Notebook: a three-helix minibinder against acyl carrier protein

The most distinctive residue of this site is a serine at the start of a target helix, the one that carries the phosphopantetheine arm in acyl carrier proteins. The target is a bacterial acyl carrier protein, and the binder is an 82-residue minibinder. Structures and binding effects alike were computed from models, not measured, so each outcome below is a prediction.

Target sequence: MAVFEDVRDVVVEQLSVDADAVKLDSKIVEDLGADSLDVVELIMALEDKFDVEIPDSDAEKLLTIKDVVDYIEKL
Starting binder sequence: SLAKLVRKKFKSVLDEFDPEGFPELRRRLEDLIDELERLLKNRRRFRNRKRARRRIKKIIREIREVVRILERMRRRRRRRRR

Predicted structure:
């Protein structure tokens, strides 16, 4: 059971998007419509969900859902 | 950085509002954005990270509310002047 499903649940809740729209290659800003405040809240929601700290330098590199999943799996 | 993303977003938002039209709401928006930027820059230095994240979320909600009010008022002013 994958980190992807947990990430998708957070993204659906934070961005109010259809779960079917959330795929590994989905771009958080361009495809899922996140603005800058949405990105801030999404990062914080991911930190809460997975009980981790995501430094700003790493957060800047999380452009797709796959980027997020890969980052969390490396922890 | 997350703080840079926020400041860049709201520079354009603040430029859209007439500074003389709604000075109190504009000042509140500026204060909220300044506080959010400060919290984001220092979020890893707070003793209680959960409380800091909750504070950040509250400030974001207040910002969205102020922007929504300003946009509603701006739209209504334009209609009345016609």
């Amino acid at each position: 059971m994958a980190v992807f499903e947990d990430v998708r649940d957070v993204v659906v809740e934070q961005l109010s998007v259809d779960a079917d729209a959330v795929k590994l290659d989905s771009k958080i800003v361009e495809d899922l419509g996140a603005d800058s405040l949405d990105v801030v809240e999404l990062i914080m929601a991911l930190e809460d969900k997975f009980d981790v700290e995501i430094p700003d330098s790493d957060a800047e590199k999380l452009l797709t859902i796959k980027d997020v999943v890969d980052y969390i799996e490396k922890l | 950085s997350l703080a840079k993303l926020v400041r860049k977003k709201f520079k354009s938002v603040l430029d859209e509002f007439d500074p003389e039209g709604f000075p109190e709401l504009r000042r509140r928006l500026e204060d909220l954005i300044d506080e959010l930027e400060r919290l984001l820059k220092n979020r890893r230095r707070f003793r209680n990270r959960k409380r800091a994240r909750r504070r950040i979320k509250k400030i974001i909600r207040e910002i969205r509310e102020v922007v929504r009010i300003l946009e509603r008022m701006r739209r209504r002013r334009r209609r009345r002047r016609r």

The serine is the target's Ser36. Around it lie hydrophobic residues (Val29, Leu37, Val39, Val40, Met44, Ala59) and many acids (Asp35, Asp38, Glu41, Glu47, Asp48, Glu53, Asp56, Glu60). In the starting model, binder helix 1 ran past Ser36, Leu37 and Asp56. Helix 3 set arginines against the acids and isoleucines against Leu37, Val40 and Met44, while helix 2 added Leu40, Arg43 and Arg44. Each mutant was compared with the incumbent, the best design so far.

1. S1H+L5S+F10K changed the binder's N-terminal segment. Ser1 had lain against the target's Asp56, with a backbone hydrogen bond to Glu60; Leu5 only grazed Ser36, and Phe10 covered Leu37. The mutant's predicted binding to the target paralleled the incumbent's, which stayed. His1 kept only marginal contact, Ser5 gained a backbone hydrogen bond to Ser36, and Lys10 touched nothing consistently. The small gain at position 5 may have offset the losses.

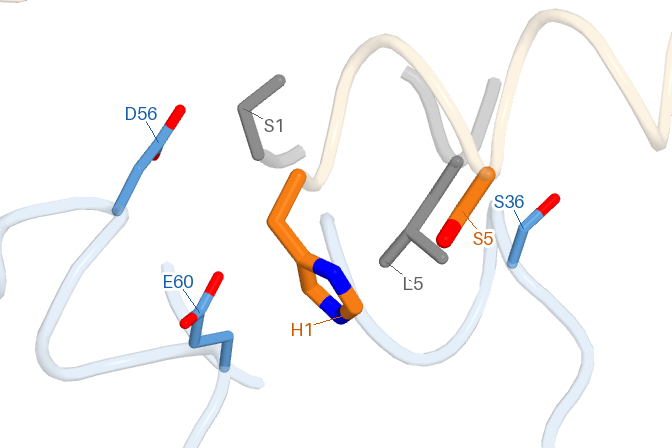
Close-up of S1H and L5S near the target's Ser36, Asp56 and Glu60, with the old side chains gray, the new ones orange and the target's residues blue. The close-ups each come from a single predicted structure, whose polar contacts are dashed; the text goes by what most predictions agree on, which may be fewer bonds.

2. V6E+K57D placed acids on helices 1 and 3. Val6 had made slight contact with the target's Leu37 and Val40, and Lys57 with Glu41 and Met44. The paired substitution was predicted to reduce affinity for the target by a large margin, so the incumbent stayed. The model no longer placed the binder reliably, leaving no contacts to read. Added negative charge facing an acidic target is a likely cause, though the two mutations were not separated.

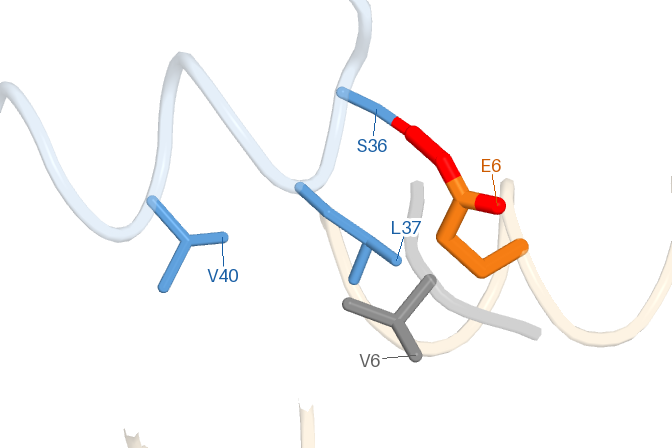
Close-up of V6E with the target's Ser36, Leu37 and Val40.

3. R49F changed helix 3, where Arg49 had lain against the target's Glu53 and formed a salt bridge with it. Annotation for R49F: predicted affinity-neutral, and the incumbent stayed. Phe49 still covered Glu53, but without the charge pairing. Leu2 and Val6 gained contact with Ala59 and Leu37, while Lys9 lost its contacts with Asp35 and Ser36. The new hydrophobic contacts may have balanced the lost charge pairs.

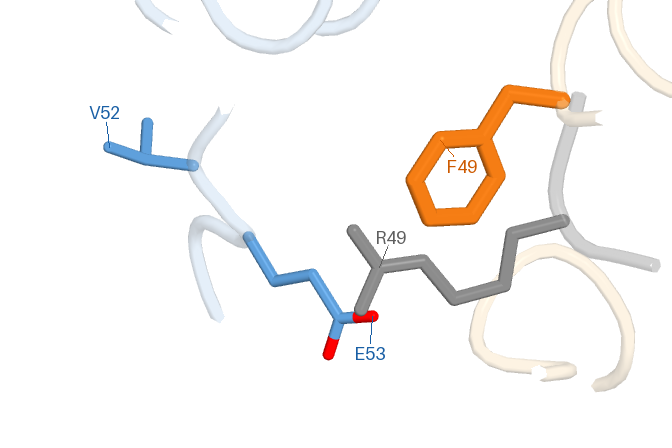
Close-up of R49F with the target's Val52 and Glu53.

4. K9D reversed a charge on helix 1. Lys9 had formed a salt bridge with the target's Asp35 and rested on Ser36. K9D was evaluated for its effect on binding to the target, and the predicted call was favorable, a plain gain; the mutant became the incumbent. The Asp9 side chain hydrogen-bonded to both the backbone and the side chain of Ser36. Leu2 now met Ala59 and Val6 met Leu37, though Ser1 moved off Asp56. Hydrogen bonding to the serine probably outweighed the lost salt bridge.

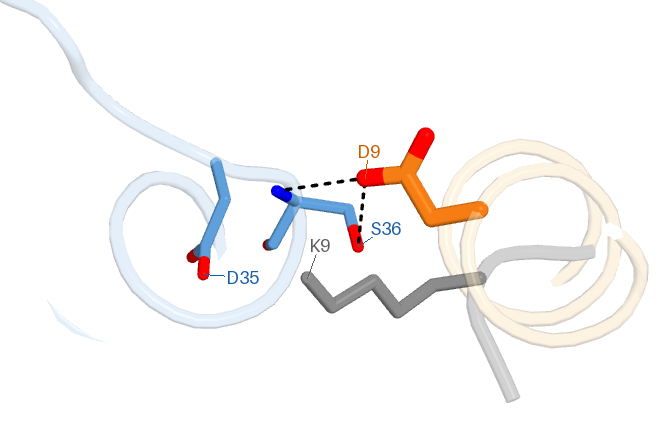
Close-up of K9D with the target's Asp35 and Ser36.

5. R64V changed the far part of helix 3, where Arg64 had paired with the target's Asp35 and Asp38 and lain along Leu37. The binder bearing R64V was predicted to stick to the target far worse than the incumbent, which stayed. Val64 met only Glu41. A short, uncharged side chain cannot replace the salt bridges, which probably explains much of the loss.

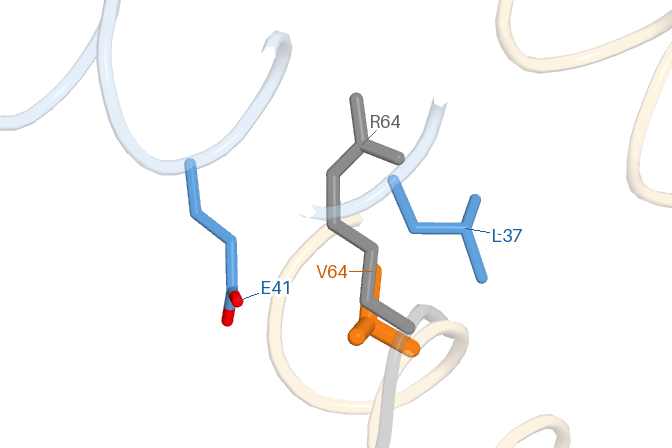
Close-up of R64V with the target's Leu37 and Glu41, the old binder laid onto the new pose.

6. R53K exchanged one basic residue for another on helix 3. Arg53 had rested on the target's Met44 and formed salt bridges with Glu47 and Asp48. With R53K applied, contact with the target was predicted to strengthen, a plain gain, and the mutant became the incumbent. Lys53 made the same listed contacts, so they do not explain the improvement.

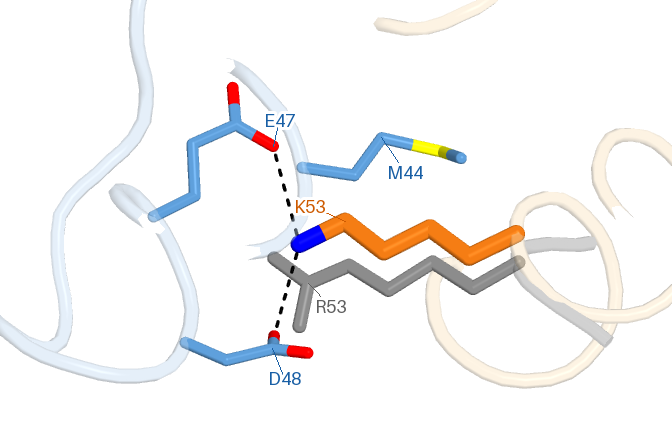
Close-up of R53K with the target's Met44, Glu47 and Asp48.

7. L2E+K53H changed helices 1 and 3. Leu2 had lain against the target's Asp56 and Ala59; Lys53 had covered Met44 and paired with Glu47 and Asp48. The variant's predicted binding to the target paralleled that of the incumbent, which stayed. Glu2 touched Val40 and made a backbone hydrogen bond to Asp56, but brought its own negative charge near that acid. His53 hydrogen-bonded to Glu47 and Asp48. Arg49 left Glu53 for Glu47, Asp48 and Asp51, and Asp9 lost some contact with Ser36. Gains and losses probably offset.

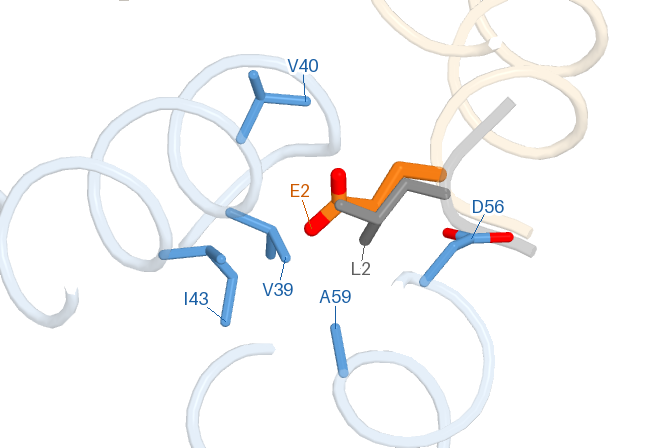
Close-up of L2E with the target's Val39, Val40, Ile43, Asp56 and Ala59.

8. L5Y+I63K+R64L altered helices 1 and 3. Leu5 had rested on the target's Ser36 and Ile63 on Leu37, while Arg64 had paired with Asp35 and Asp38 beside Leu37. The triple substitution was predicted to reduce affinity for the target severely, and the incumbent stayed. The modelled placement was too uncertain to assign new contacts. Loss of the Arg64 charge may have contributed, but the three mutations cannot be ranked here.

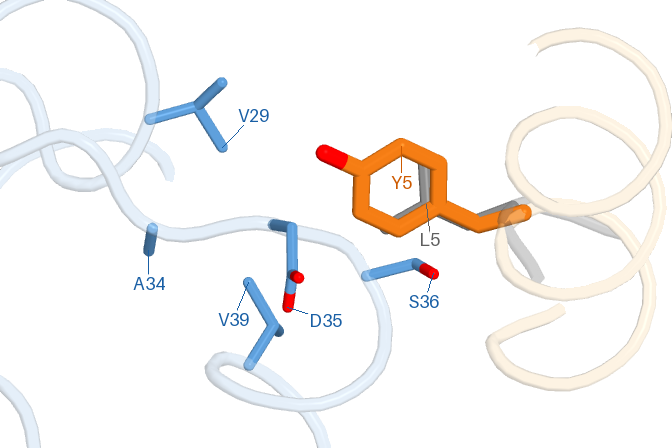
Close-up of L5Y with the target's Val29, Ala34, Asp35, Ser36 and Val39.

9. R43N changed helix 2. Arg43 had paired with the target's Glu47 and Asp56, and its side chain had hydrogen-bonded to the backbone of Ile54. Annotation for R43N: predicted affinity-neutral, with the incumbent retained. Asn43 made no lasting contact, while Leu2 gained a backbone hydrogen bond to Asp56. That bond may have offset part of the loss, but the contacts do not fully explain the tolerance.

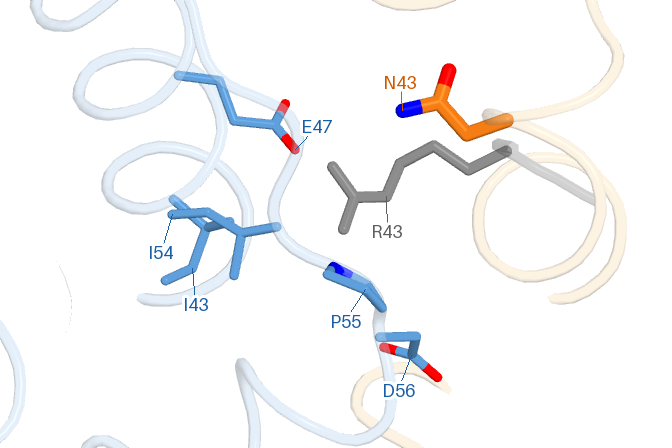
Close-up of R43N with the target's Ile43, Glu47, Ile54, Pro55 and Asp56.

10. R64L tested a larger hydrophobic residue at position 64, where Arg64 still paired with the target's Asp35 and Asp38 and covered Leu37. R64L was evaluated for its effect on binding to the target, and the predicted call was unfavorable, a plain loss; the incumbent stayed. Leu64 kept the contact with Leu37 but could form no salt bridge. As with R64V, the missing positive charge is the likely reason.

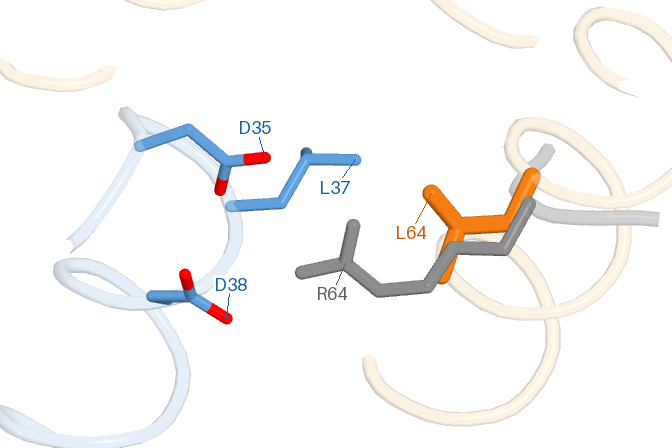
Close-up of R64L with the target's Asp35, Leu37 and Asp38.

11. L5F+K57R enlarged side chains on helices 1 and 3. Leu5 had rested on the target's Ser36, and Lys57 on Met44. The binder bearing both mutations was predicted to stick to the target plainly better than the incumbent, and it took over that place. Phe5 reached Val29, Ser36 and Val39; Arg57 kept Met44 and added a salt bridge with Asp48. Lys53 also touched Glu47, although Asp9 now sat near the like-charged Asp35. Greater hydrophobic and charge contact probably helped, with the credit shared.

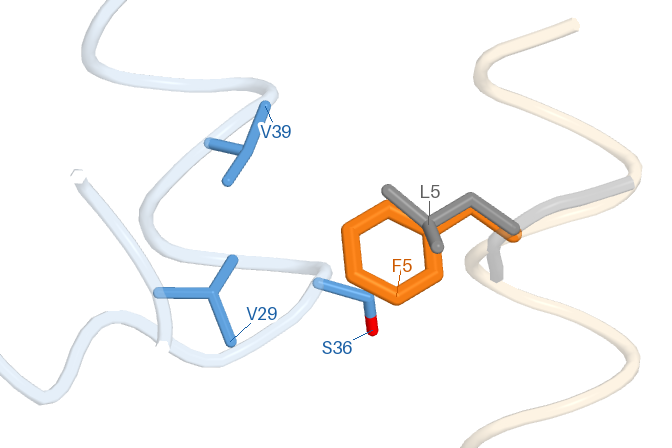
Close-up of L5F with the target's Val29, Ser36 and Val39.

12. F10Q+R44G+R81P touched helix 1, helix 2 and the C-terminal tail. Phe10 had covered the target's Leu37; Arg44 and Arg81 had no lasting target contact. With the three mutations applied, contact with the target was predicted to strengthen, a plain gain, and the mutant became the incumbent. Gln10 stayed on Leu37 and hydrogen-bonded to Ser36, Val6 left Leu37, and Gly44 and Pro81 remained out of contact. The polar Gln10 contact is a plausible source of the gain, but it was not isolated.

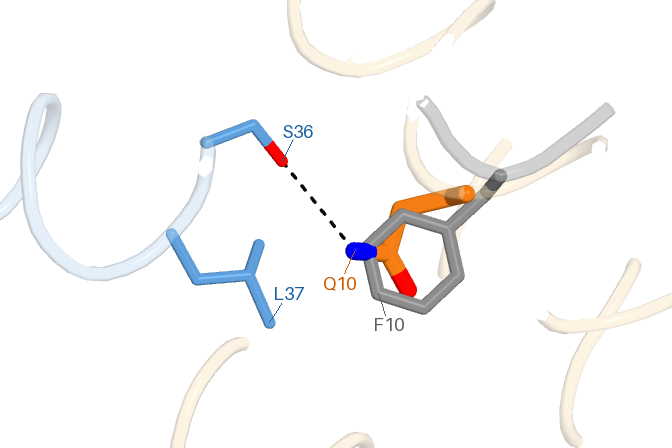
Close-up of F10Q with the target's Ser36 and Leu37.

13. L2R+L36Y altered helices 1 and 2. Leu2 had lain against the target's Asp56 and Ala59, while Leu36 only brushed Leu37. The variant's predicted binding to the target fell plainly below that of the incumbent, which stayed. Arg2 kept Ala59 and made a backbone hydrogen bond to Asp56, Tyr36 met Val40, and Arg49 paired with Glu47. However, Phe5 lost Val29 and Val39, and Leu40 lost Val40. That reduced hydrophobic contact probably outweighed the gains.

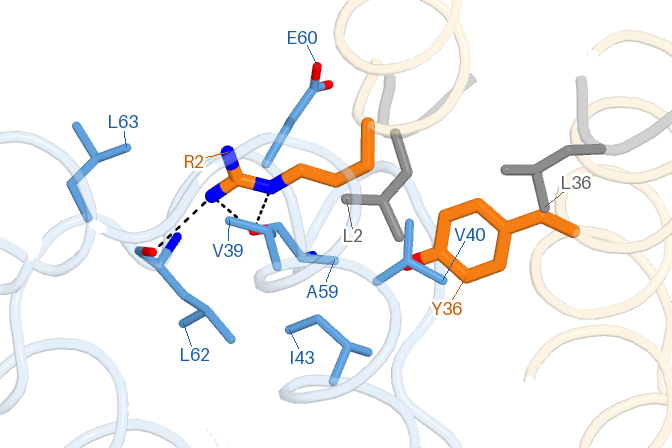
Close-up of L2R and L36Y with the target's Val39, Val40, Ile43, Ala59, Glu60, Leu62 and Leu63.

14. R80P changed the C-terminal tail, where Arg80 had no lasting contact with the target. The substitution was predicted to be neutral with respect to affinity for the target, and the incumbent stayed. Pro80 made no contact either, which fits a position away from the interface.

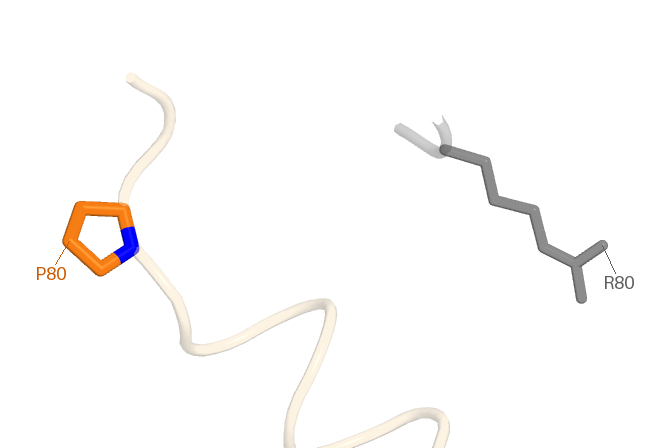
Close-up of R80P, the old binder laid onto the new pose, with no target residue close enough to be drawn.

15. A3K+V6F+L40E altered helices 1 and 2. Ala3 had barely met the target's Asp56, Val6 had rested on Ser36, and Leu40 on Val40. Annotation for A3K+V6F+L40E: predicted strongly affinity-reducing, with the incumbent retained. Lys3 found no partner, Phe6 moved to Leu37, and Glu40 kept Val40 but came near the like-charged Asp56. Ser1, Leu2 and Phe5 lost contacts with Glu60, Ala59 and Val29. Repulsion at Glu40 may have contributed, though no single mutation can be blamed.

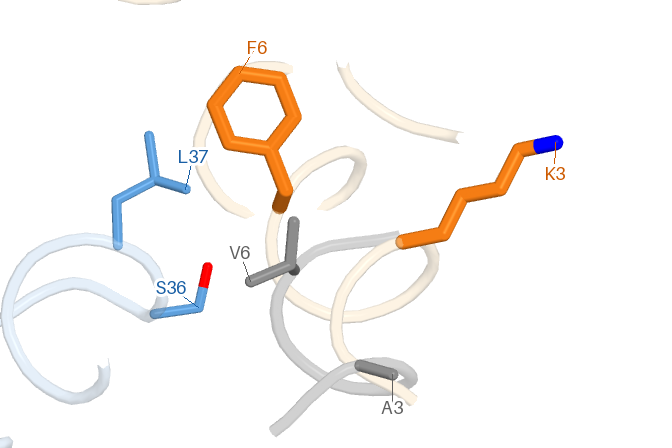
Close-up of V6F and A3K with the target's Ser36 and Leu37, the old binder laid onto the new pose.

16. L36A+K41D changed helix 2. Leu36 had only brushed the target's Leu37, and Lys41 had no lasting contact. The pair was evaluated for its effect on binding to the target, and the predicted call was neutral; the incumbent stayed. Neither new residue made lasting contact, though Val6 regained Leu37. Little was lost because little had been there.

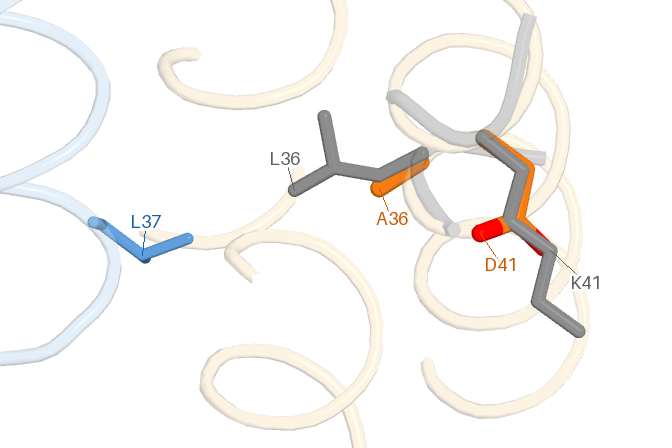
Close-up of L36A and K41D with the target's Leu37.

17. I59T placed a smaller, polar residue on helix 3, where Ile59 had no lasting target contact. The binder bearing I59T was predicted to stick to the target as well as the incumbent, which stayed. Thr59 also made no contact, consistent with a position off the interface.

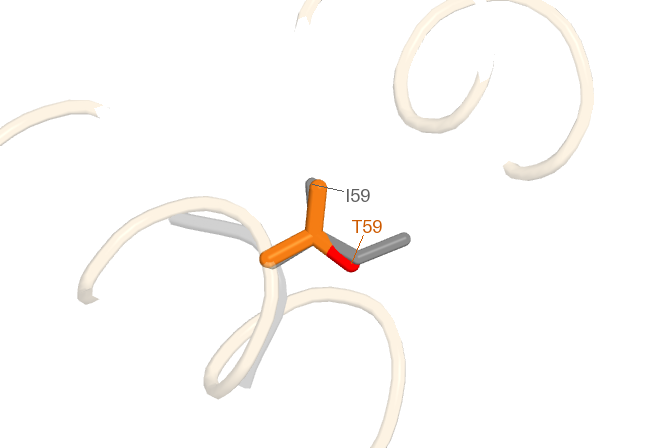
Close-up of I59T, with no target residue close enough to be drawn.

18. F5I+R57E+I60T changed three contacting positions on helices 1 and 3. Phe5 had covered the target's Val29, Ser36 and Val39; Arg57 had touched Met44 and paired with Asp48; Ile60 had covered Leu37, Val40 and Glu41. With these mutations applied, contact with the target was predicted to weaken greatly, and the incumbent stayed. Ile5 only skimmed Ser36 and Glu60, Glu57 made no lasting contact, and Thr60 hydrogen-bonded to Glu41 but lost Val40. Asp9 also lost much of its contact with Ser36. New contacts by Ser1 and Leu2 did not compensate. Less hydrophobic cover and a reversed charge are likely causes, not separable here.

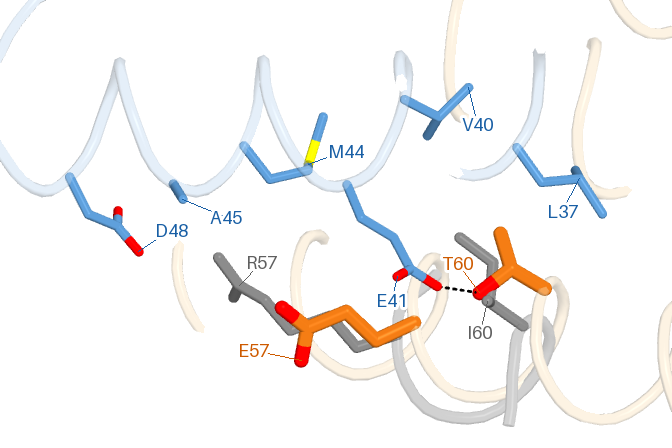
Close-up of I60T and R57E with the target's Leu37, Val40, Glu41, Met44, Ala45 and Asp48.

The best design overall was the F10Q+R44G+R81P mutant, which also carried K9D, R53K, L5F and K57R. It was predicted to bind far better than the starting design.

Final binder sequence: SLAKFVRKDQKSVLDEFDPEGFPELRRRLEDLIDELERLLKNRGRFRNRKRAKRRIRKIIREIREVVRILERMRRRRRRRPR

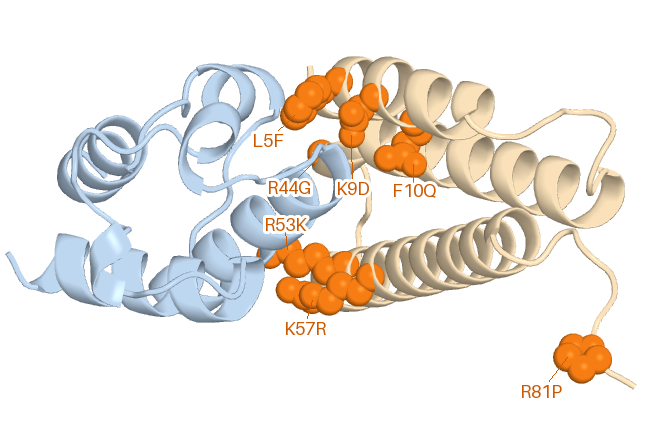
The whole final complex, with the target pale blue, the binder pale orange and the side chains that differ from the start shown as orange spheres.

What this target wants, as far as the predictions show, is a binder that hydrogen-bonds to Ser36, covers the nearby hydrophobic residues and answers the acids with positive charge. The clearest requirement was arginine at binder position 64, facing Asp35 and Asp38: valine and leucine each lost when tested alone. Position 53 favored a basic residue, with lysine ahead of arginine for reasons the contacts do not show. Position 9 favored aspartate over lysine, a useful exception to the preference for positive charge because the acid could hydrogen-bond to Ser36.

Other preferences are less certain because mutations came together. The predictions favored phenylalanine at position 5, arginine at 57 and glutamine at 10, each within a winning combination. Valine at 6, leucine at 40 and isoleucine at 60 are best kept, since their replacements appeared only in losing combinations. Positions 43 and 49 tolerated the loss of a salt bridge when changed alone, so not every charge pair matters equally. Positions 59 and 80, away from the interface, were neutral.

The predictions advise against acids at positions 6, 40 and 57, and against trading the Arg64 charge for hydrophobic contact alone.